# Nanobody design review: a peptidase C39-like domain

The nanobody covers a patch of loops and adjoining helices on a peptidase C39-like domain-containing protein from Secundilactobacillus. The patch mixes charged side chains and accessible backbone with proline, aromatic and aliphatic surfaces.

Target sequence: MKIKRSPSGRNFISEARASEEYFVRPETLPEILSNQEIKTTEIRFYGKHLWYHAEFEGQLVGWVKKAAIKTNYRRLDVPLMAGDNDVAGALSMLLAYFDKPFDYDELVTQFKDLDTTAAQAKIGDTIRYSGAVSRDISGATLKTLKRQIDRGRPVIVMIADSSQSLYASPRFVVVTGYSRRNIFYNDAVLNRKLKTTNQTLKKGWQGSQFYAISC

Starting nanobody: EVQLVESGGGLVQPGGSLRLSCAASGFTFSDFSMSWVRQAPGKGLEWVATIKHDDGAIDYVDSVKGRFTISRDNAKKSLYLQMNSLRAEDTAVYYCAAYNRNRSSDNGYKYYRGQGTLVTVSS

Numbering is sequential along each chain and follows no antibody scheme. The site centres on the target loop from Asp99 to Asp103, flanked by Asp77 to Met81 and Tyr129 to Gly131. The binder meets it mainly through CDR3, with help from CDR2 and the framework. All structures and outcomes here are computed, and none has been measured experimentally.

## 1. S35D and Y109F

Binder Ser35, in CDR1, grazes target Pro101. Binder Tyr109, in CDR3, rests against target Met81 and Phe102 and hydrogen bonds to the Phe102 backbone. The candidate scores far below the starting design, which remains the working design.

No reliable pose emerges. Losing the tyrosine hydroxyl or placing a carboxylate beside a nonpolar proline could each be costly, but their effects cannot be separated.

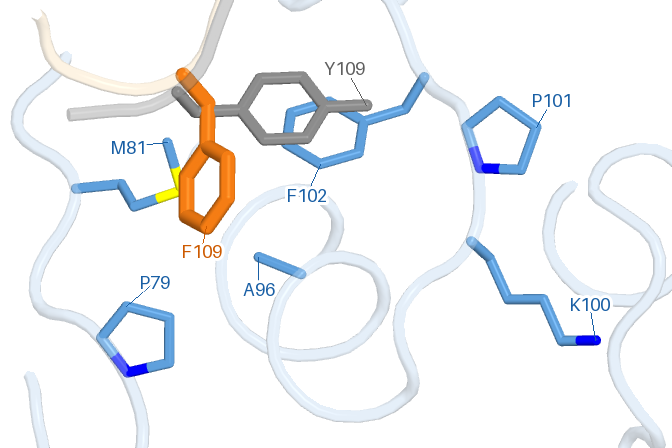
Y109F laid onto the earlier pose near target Met81 and Phe102, with the old side chain gray, the new one orange and target residues blue. In every panel, a dashed line is a polar contact in that particular model; the text follows the consensus of the predictions, so the two can differ.

## 2. D106W

Binder Asp106, in CDR3, lies against target Leu80 and forms a salt bridge with target Lys193. Tryptophan here is predicted to impair binding severely and is not kept.

The binder cannot be placed with confidence. A bulky neutral ring cannot replace the charge pairing, and it may also crowd the site.

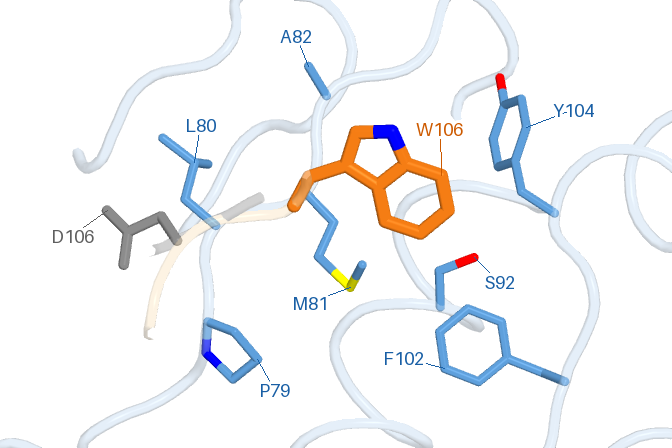
D106W laid onto the earlier pose beside target Leu80, Met81 and Ala82.

## 3. K52N and Y111F

Binder Lys52, in CDR2, makes a salt bridge with target Asp99, while binder Tyr111, in CDR3, covers target Pro101, Phe102 and Asp103. Predicted affinity falls sharply, and the working design stands.

The pose is uncertain. Asparagine is shorter than lysine and uncharged, so a lost salt bridge is a plausible cause, although this pair isolates neither change.

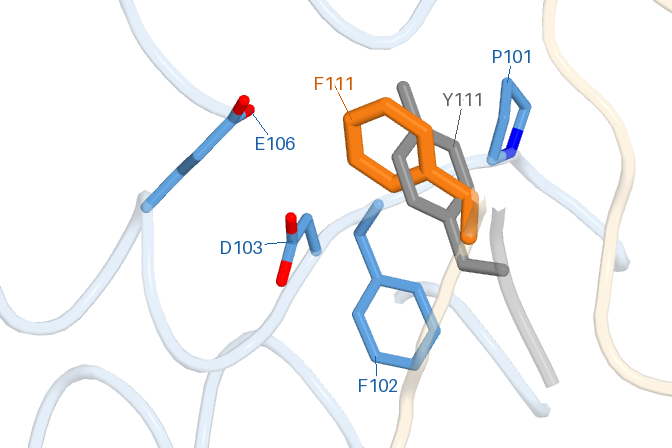
Y111F laid onto the earlier pose near target Pro101, Phe102 and Asp103.

## 4. I58K

Binder Ile58 sits in CDR2 and has no consistent contact with the target. With lysine there, the candidate scores below the working design and is set aside.

There is no dependable pose, and the contacts do not explain the decline. Replacing a branched hydrophobic residue with a charged one might disturb CDR2 itself.

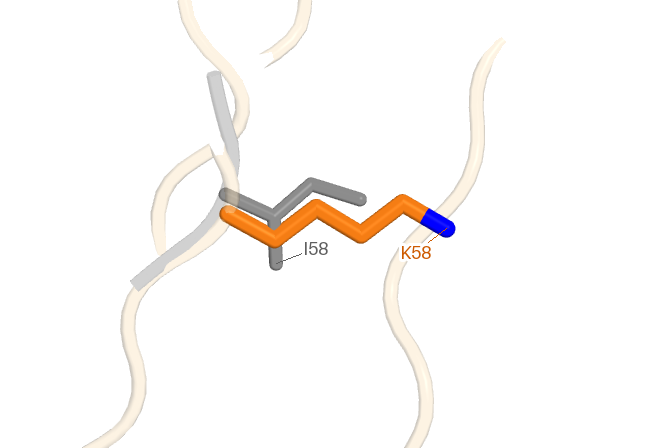
I58K, with no target residue near enough to draw.

## 5. D55Y and Y109L

Binder Asp55, in CDR2, makes no lasting target contact, whereas binder Tyr109 engages target Met81 and Phe102. Together the changes are predicted to impair binding greatly, so neither is retained.

The complex has no well-defined arrangement. Leucine is hydrophobic but lacks tyrosine's flat ring and hydroxyl, which may matter here, though D55Y could also contribute.

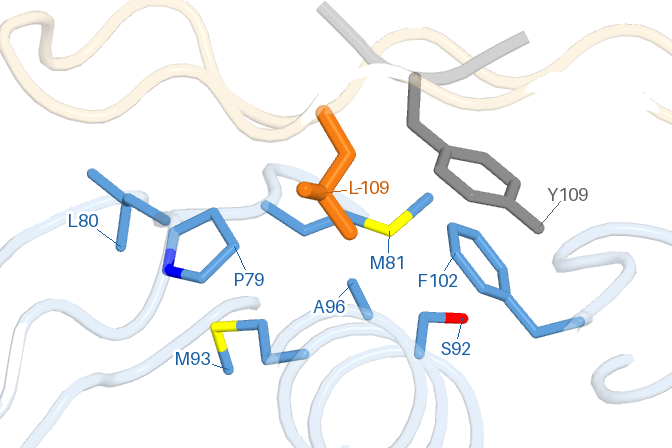
Y109L among target Leu80, Met81, Ala96 and Phe102.

## 6. Y109R and Y111R

These CDR3 tyrosines together cover target Met81 and the stretch from Pro101 to Asp103. The double arginine candidate scores far below the working design and is dropped.

No trustworthy pose is available. Flexible, charged side chains probably substitute poorly for aromatic rings on methionine, proline and phenylalanine, but the cost of each is unknown.

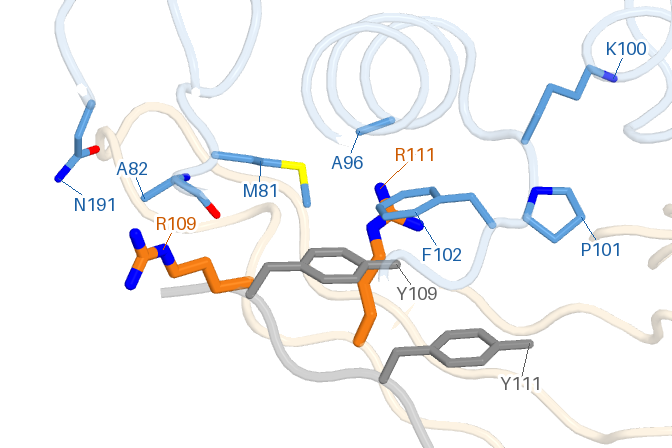
Y109R and Y111R near target Met81, Lys100, Pro101 and Phe102.

## 7. K52R

This change keeps the positive charge with which binder Lys52 pairs with target Asp99. Predicted affinity falls steeply, and lysine stays.

The new contacts cannot be assigned. Charge alone appears insufficient in the starting arrangement, perhaps because arginine's broader guanidinium group needs a different approach to the carboxylate.

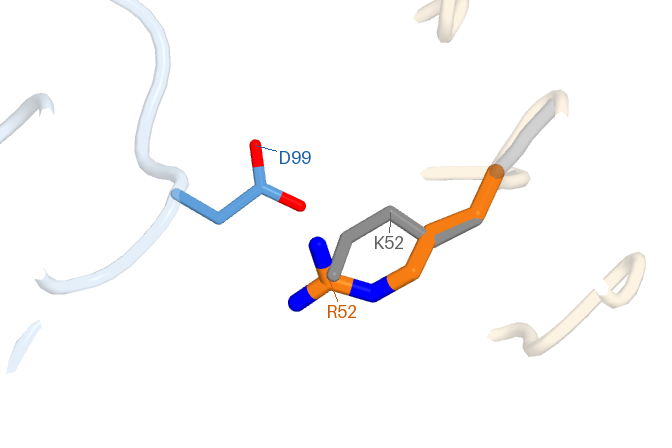
K52R laid onto the earlier pose beside target Asp99.

## 8. Y99H

Binder Tyr99, in CDR3, lies along target Asp99, Lys100 and Pro101 and hydrogen bonds to the Asp99 backbone. Histidine is predicted to improve binding greatly, and this candidate becomes the working design.

Binder His99 keeps the backbone bond and the packing against target Asp99 and Pro101, and adds a hydrogen bond to the Asp99 side chain. The pose shifts: binder Ser33 also bonds to target Asp99, and framework Val37 and Trp47 settle against target Pro101. Binder Lys52 loses its salt bridge, and binder Glu46 leaves target Tyr129. The smaller polar ring probably lets the central loop seat more closely, outweighing those losses.

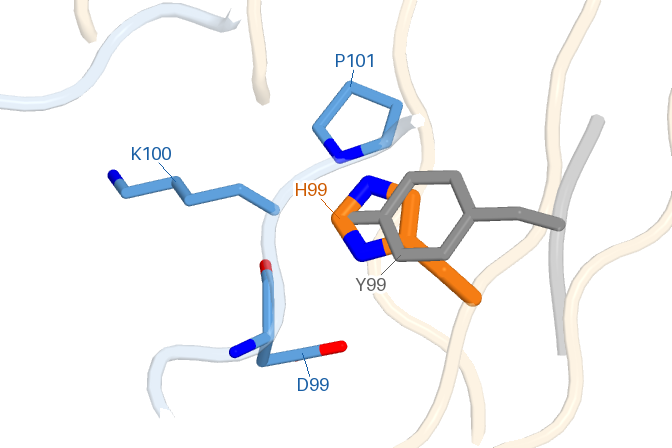
Y99H against target Asp99, Lys100 and Pro101.

## 9. H99Y and R103Y

Binder His99 bonds to the backbone and side chain of target Asp99, while CDR3 Arg103 only brushes target Asp77 and Tyr97. The pair scores far below the working design and is discarded.

No pose is reliable enough to inspect. Undoing the favourable histidine change is a likely cause, with an unknown share from R103Y.

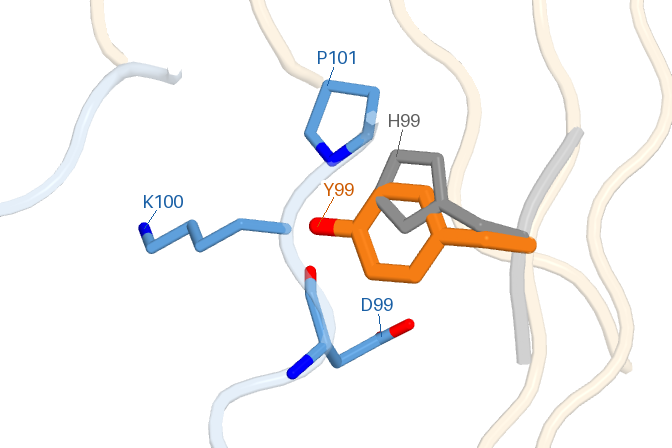
H99Y laid onto the earlier pose at target Asp99, Lys100 and Pro101.

## 10. N107S and Y111F

Binder Asn107, in CDR3, makes glancing contact with target Pro79, and binder Tyr111 lies over target Pro101, Phe102 and Asp103. Predicted affinity rises, and both changes enter the working design.

Binder Ser107 remains marginal, and Phe111 keeps the tyrosine's packing, suggesting that the hydroxyl is dispensable here. Framework Gln39 gains a hydrogen bond to target Glu106. That bond may help, but neither change can be credited alone.

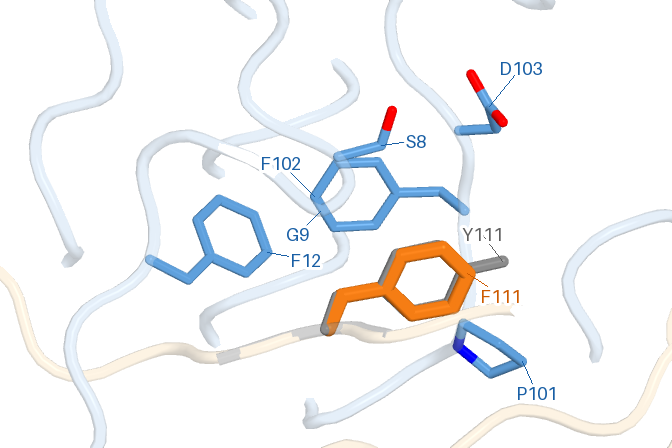
Y111F near target Pro101, Phe102 and Asp103, with the old binder laid onto the new pose.

## 11. N100D and S105H

In CDR3, Asn100 lightly touches target Asp99, and Ser105 skims target Asp77. These changes are predicted to impair binding heavily and are not adopted.

Binder Asp100 has no stable contact, and His105 stays peripheral. The pose shifts, breaking hydrogen bonds from binder Gln39 to target Glu106, binder His99 to the target Asp99 backbone, and binder Arg101 to the target Asp77 backbone. Repulsion between the new carboxylate and target Asp99 could drive this, though S105H may share responsibility.

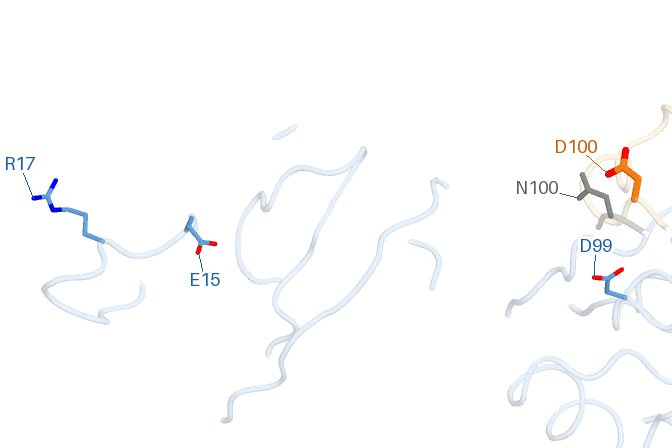
N100D with target Glu15, Arg17 and Asp99.

## 12. R103N

Binder Arg103 has only faint contact with target Asp77 and Tyr97. Predicted affinity is essentially unchanged with asparagine, and the working design keeps arginine.

Binder Asn103 still grazes target Asp77. In this pose the position seems to contribute little, so length and charge can go at no clear cost.

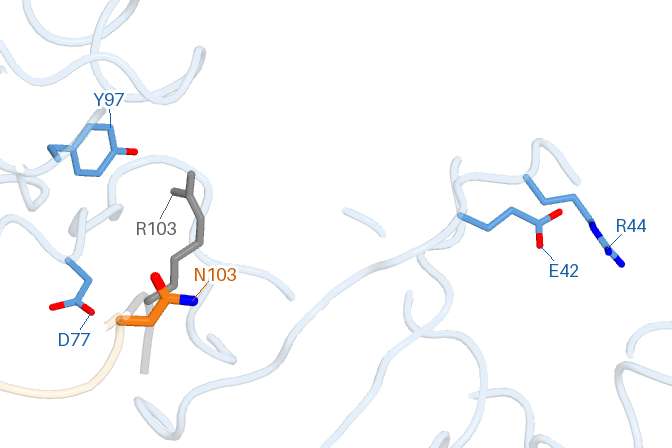
R103N near target Arg44, Asp77 and Tyr97.

## 13. R101I and F111Y

Binder Arg101, in CDR3, forms a salt bridge with target Asp77, bonds to the Asp77 and Tyr97 backbones, and lies against Pro79, Tyr97 and Asp99. Binder Phe111 covers target Pro101 to Asp103. The candidate scores above the working design and replaces it.

In a shifted pose, binder Ile101 meets target Ala96 and Asp99, and binder Tyr111 covers target Pro101 and Phe102. Binder Arg103 now rests on target Asp77 and bonds to the Tyr97 backbone, while the backbone of binder Asn100 bonds to target Asp99. Binder Gln39 loses its bond to target Glu106, and binder Arg113 its salt bridge to target Asp103. Arg103 appears to inherit part of Arg101's role as the compact isoleucine settles in, although F111Y may also contribute.

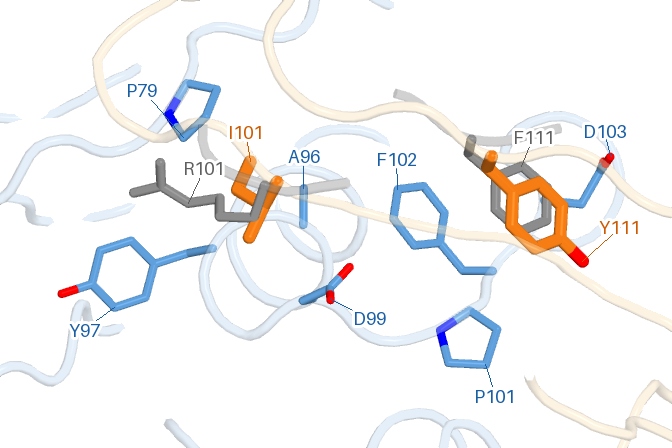
R101I and F111Y along target Ala96, Tyr97, Asp99, Pro101 and Phe102.

## 14. I101M and R103I

Binder Ile101 contacts target Ala96 and Asp99, while binder Arg103 lies against target Asp77 and Tyr97 and bonds to the latter's backbone. Predicted affinity falls a long way, leaving the working design as it is.

Binder Met101 additionally reaches target Pro79 and Tyr97, but binder Ile103 disengages. Binder Asp106 loses its packing and backbone bond at target Leu80, although binder Lys52 regains its salt bridge to target Asp99. The added contacts apparently cannot offset a loosened CDR3, and either change could be responsible.

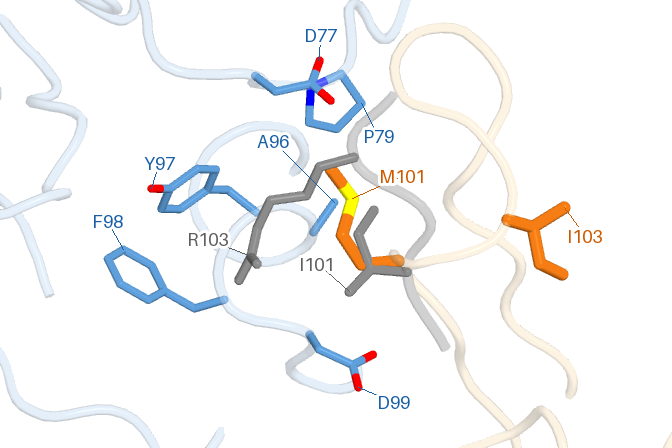
I101M and R103I near target Asp77, Pro79, Ala96 and Tyr97.

## 15. N100S and Y109R

Binder Asn100 bonds through its backbone to target Asp99. Binder Tyr109 now sits against target Ala96 and Phe102 and bonds to the Lys100 backbone. Scoring far below the working design, this candidate is not carried forward.

Its pose is unresolved. Serine could in principle keep a backbone bond, so placing arginine on the tyrosine's nonpolar patch is the likelier problem, though that remains an inference.

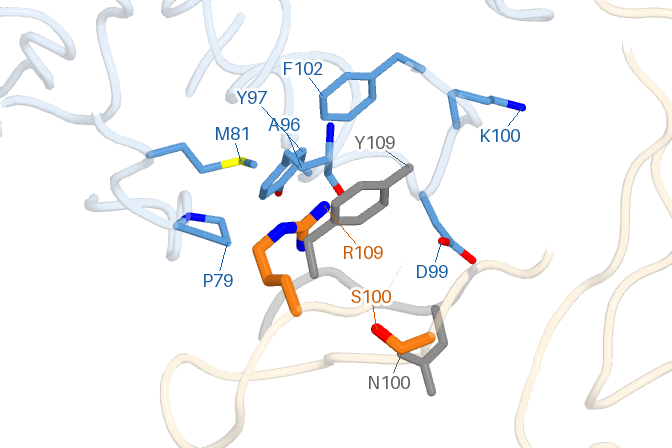
Y109R and N100S laid onto the earlier pose near target Ala96, Asp99, Lys100 and Phe102.

## 16. R103Y

Binder Arg103 leans on target Asp77 and Tyr97 and hydrogen bonds to the Tyr97 backbone. Tyrosine is predicted to impair binding, so arginine remains.

Binder Tyr103 contacts target Arg44 and Asp77 but leaves Tyr97. Binder Asp106 releases target Leu80, and framework Leu45 leaves target Glu106. In return, binder Lys52 pairs with target Asp99 and binder Tyr109 reaches target Met81. Since asparagine is tolerated in the earlier pose, arginine's value probably depends on this arrangement, where its bond to Tyr97 may steady CDR3.

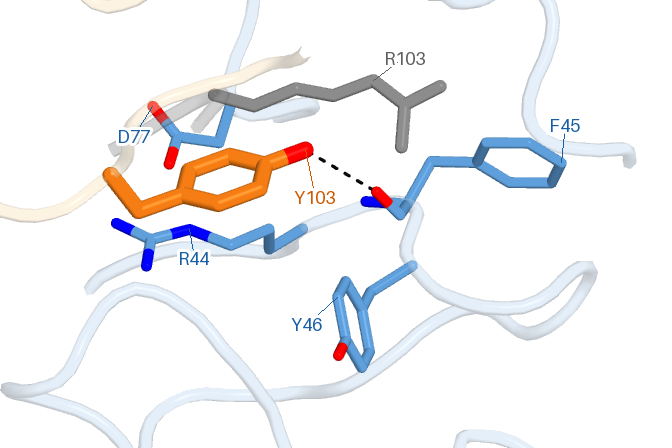
R103Y near target Arg44 and Asp77, with the old binder laid onto the new pose.

## The resulting design and what the target favours

Candidate 13 is the best overall, carrying Y99H, R101I and N107S, with position 111 back at tyrosine. It scores far above the start, and its interface is predicted with confidence.

Final sequence: EVQLVESGGGLVQPGGSLRLSCAASGFTFSDFSMSWVRQAPGKGLEWVATIKHDDGAIDYVDSVKGRFTISRDNAKKSLYLQMNSLRAEDTAVYYCAAHNINRSSDSGYKYYRGQGTLVTVSS

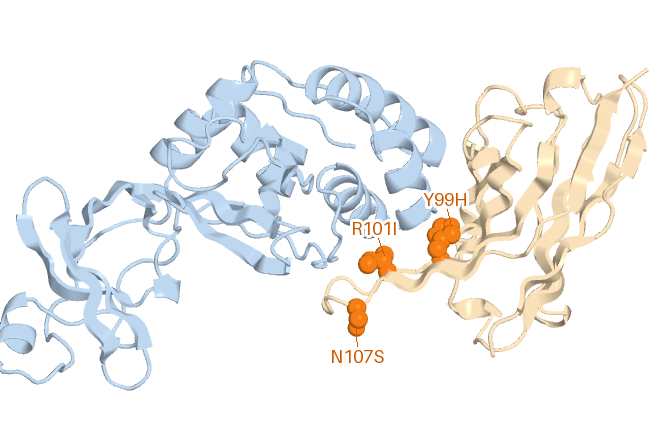
The whole final complex, with the target pale blue, the binder pale orange and side chains that differ from the start as orange spheres.

The predictions favour a binder that fits closely around target Asp99 to Phe102. The clearest preference is for histidine over tyrosine at binder position 99, where a compact ring bonds to both the backbone and side chain of target Asp99. Binder position 111 accepts tyrosine or phenylalanine over target Pro101 and Phe102. Tyrosine is the safest choice at binder position 109, since every candidate replacing it scores far lower, although each also carries another change.

Toward target Ala96 and Tyr97, the favoured arrangement combines a compact hydrophobic residue at binder position 101 with arginine at 103. Binder Asp106 supplies a small acidic side chain for target Leu80 and Lys193, while serine at binder position 107 has no separately established benefit. Framework Val37, Leu45, Trp47 and Arg113 complete the modelled interface, but their alternatives are untested.

The predictions argue against tryptophan at binder position 106 and tyrosine at 103 and, less directly, against an acid at 35 or 100 and arginine in place of the CDR3 aromatics. CDR2 also calls for caution, because K52R and I58K each lower predicted affinity in the starting design. Above all, the predictions favour keeping the hydrogen bonds to target Asp99 together with aromatic packing on target Pro101 and Phe102.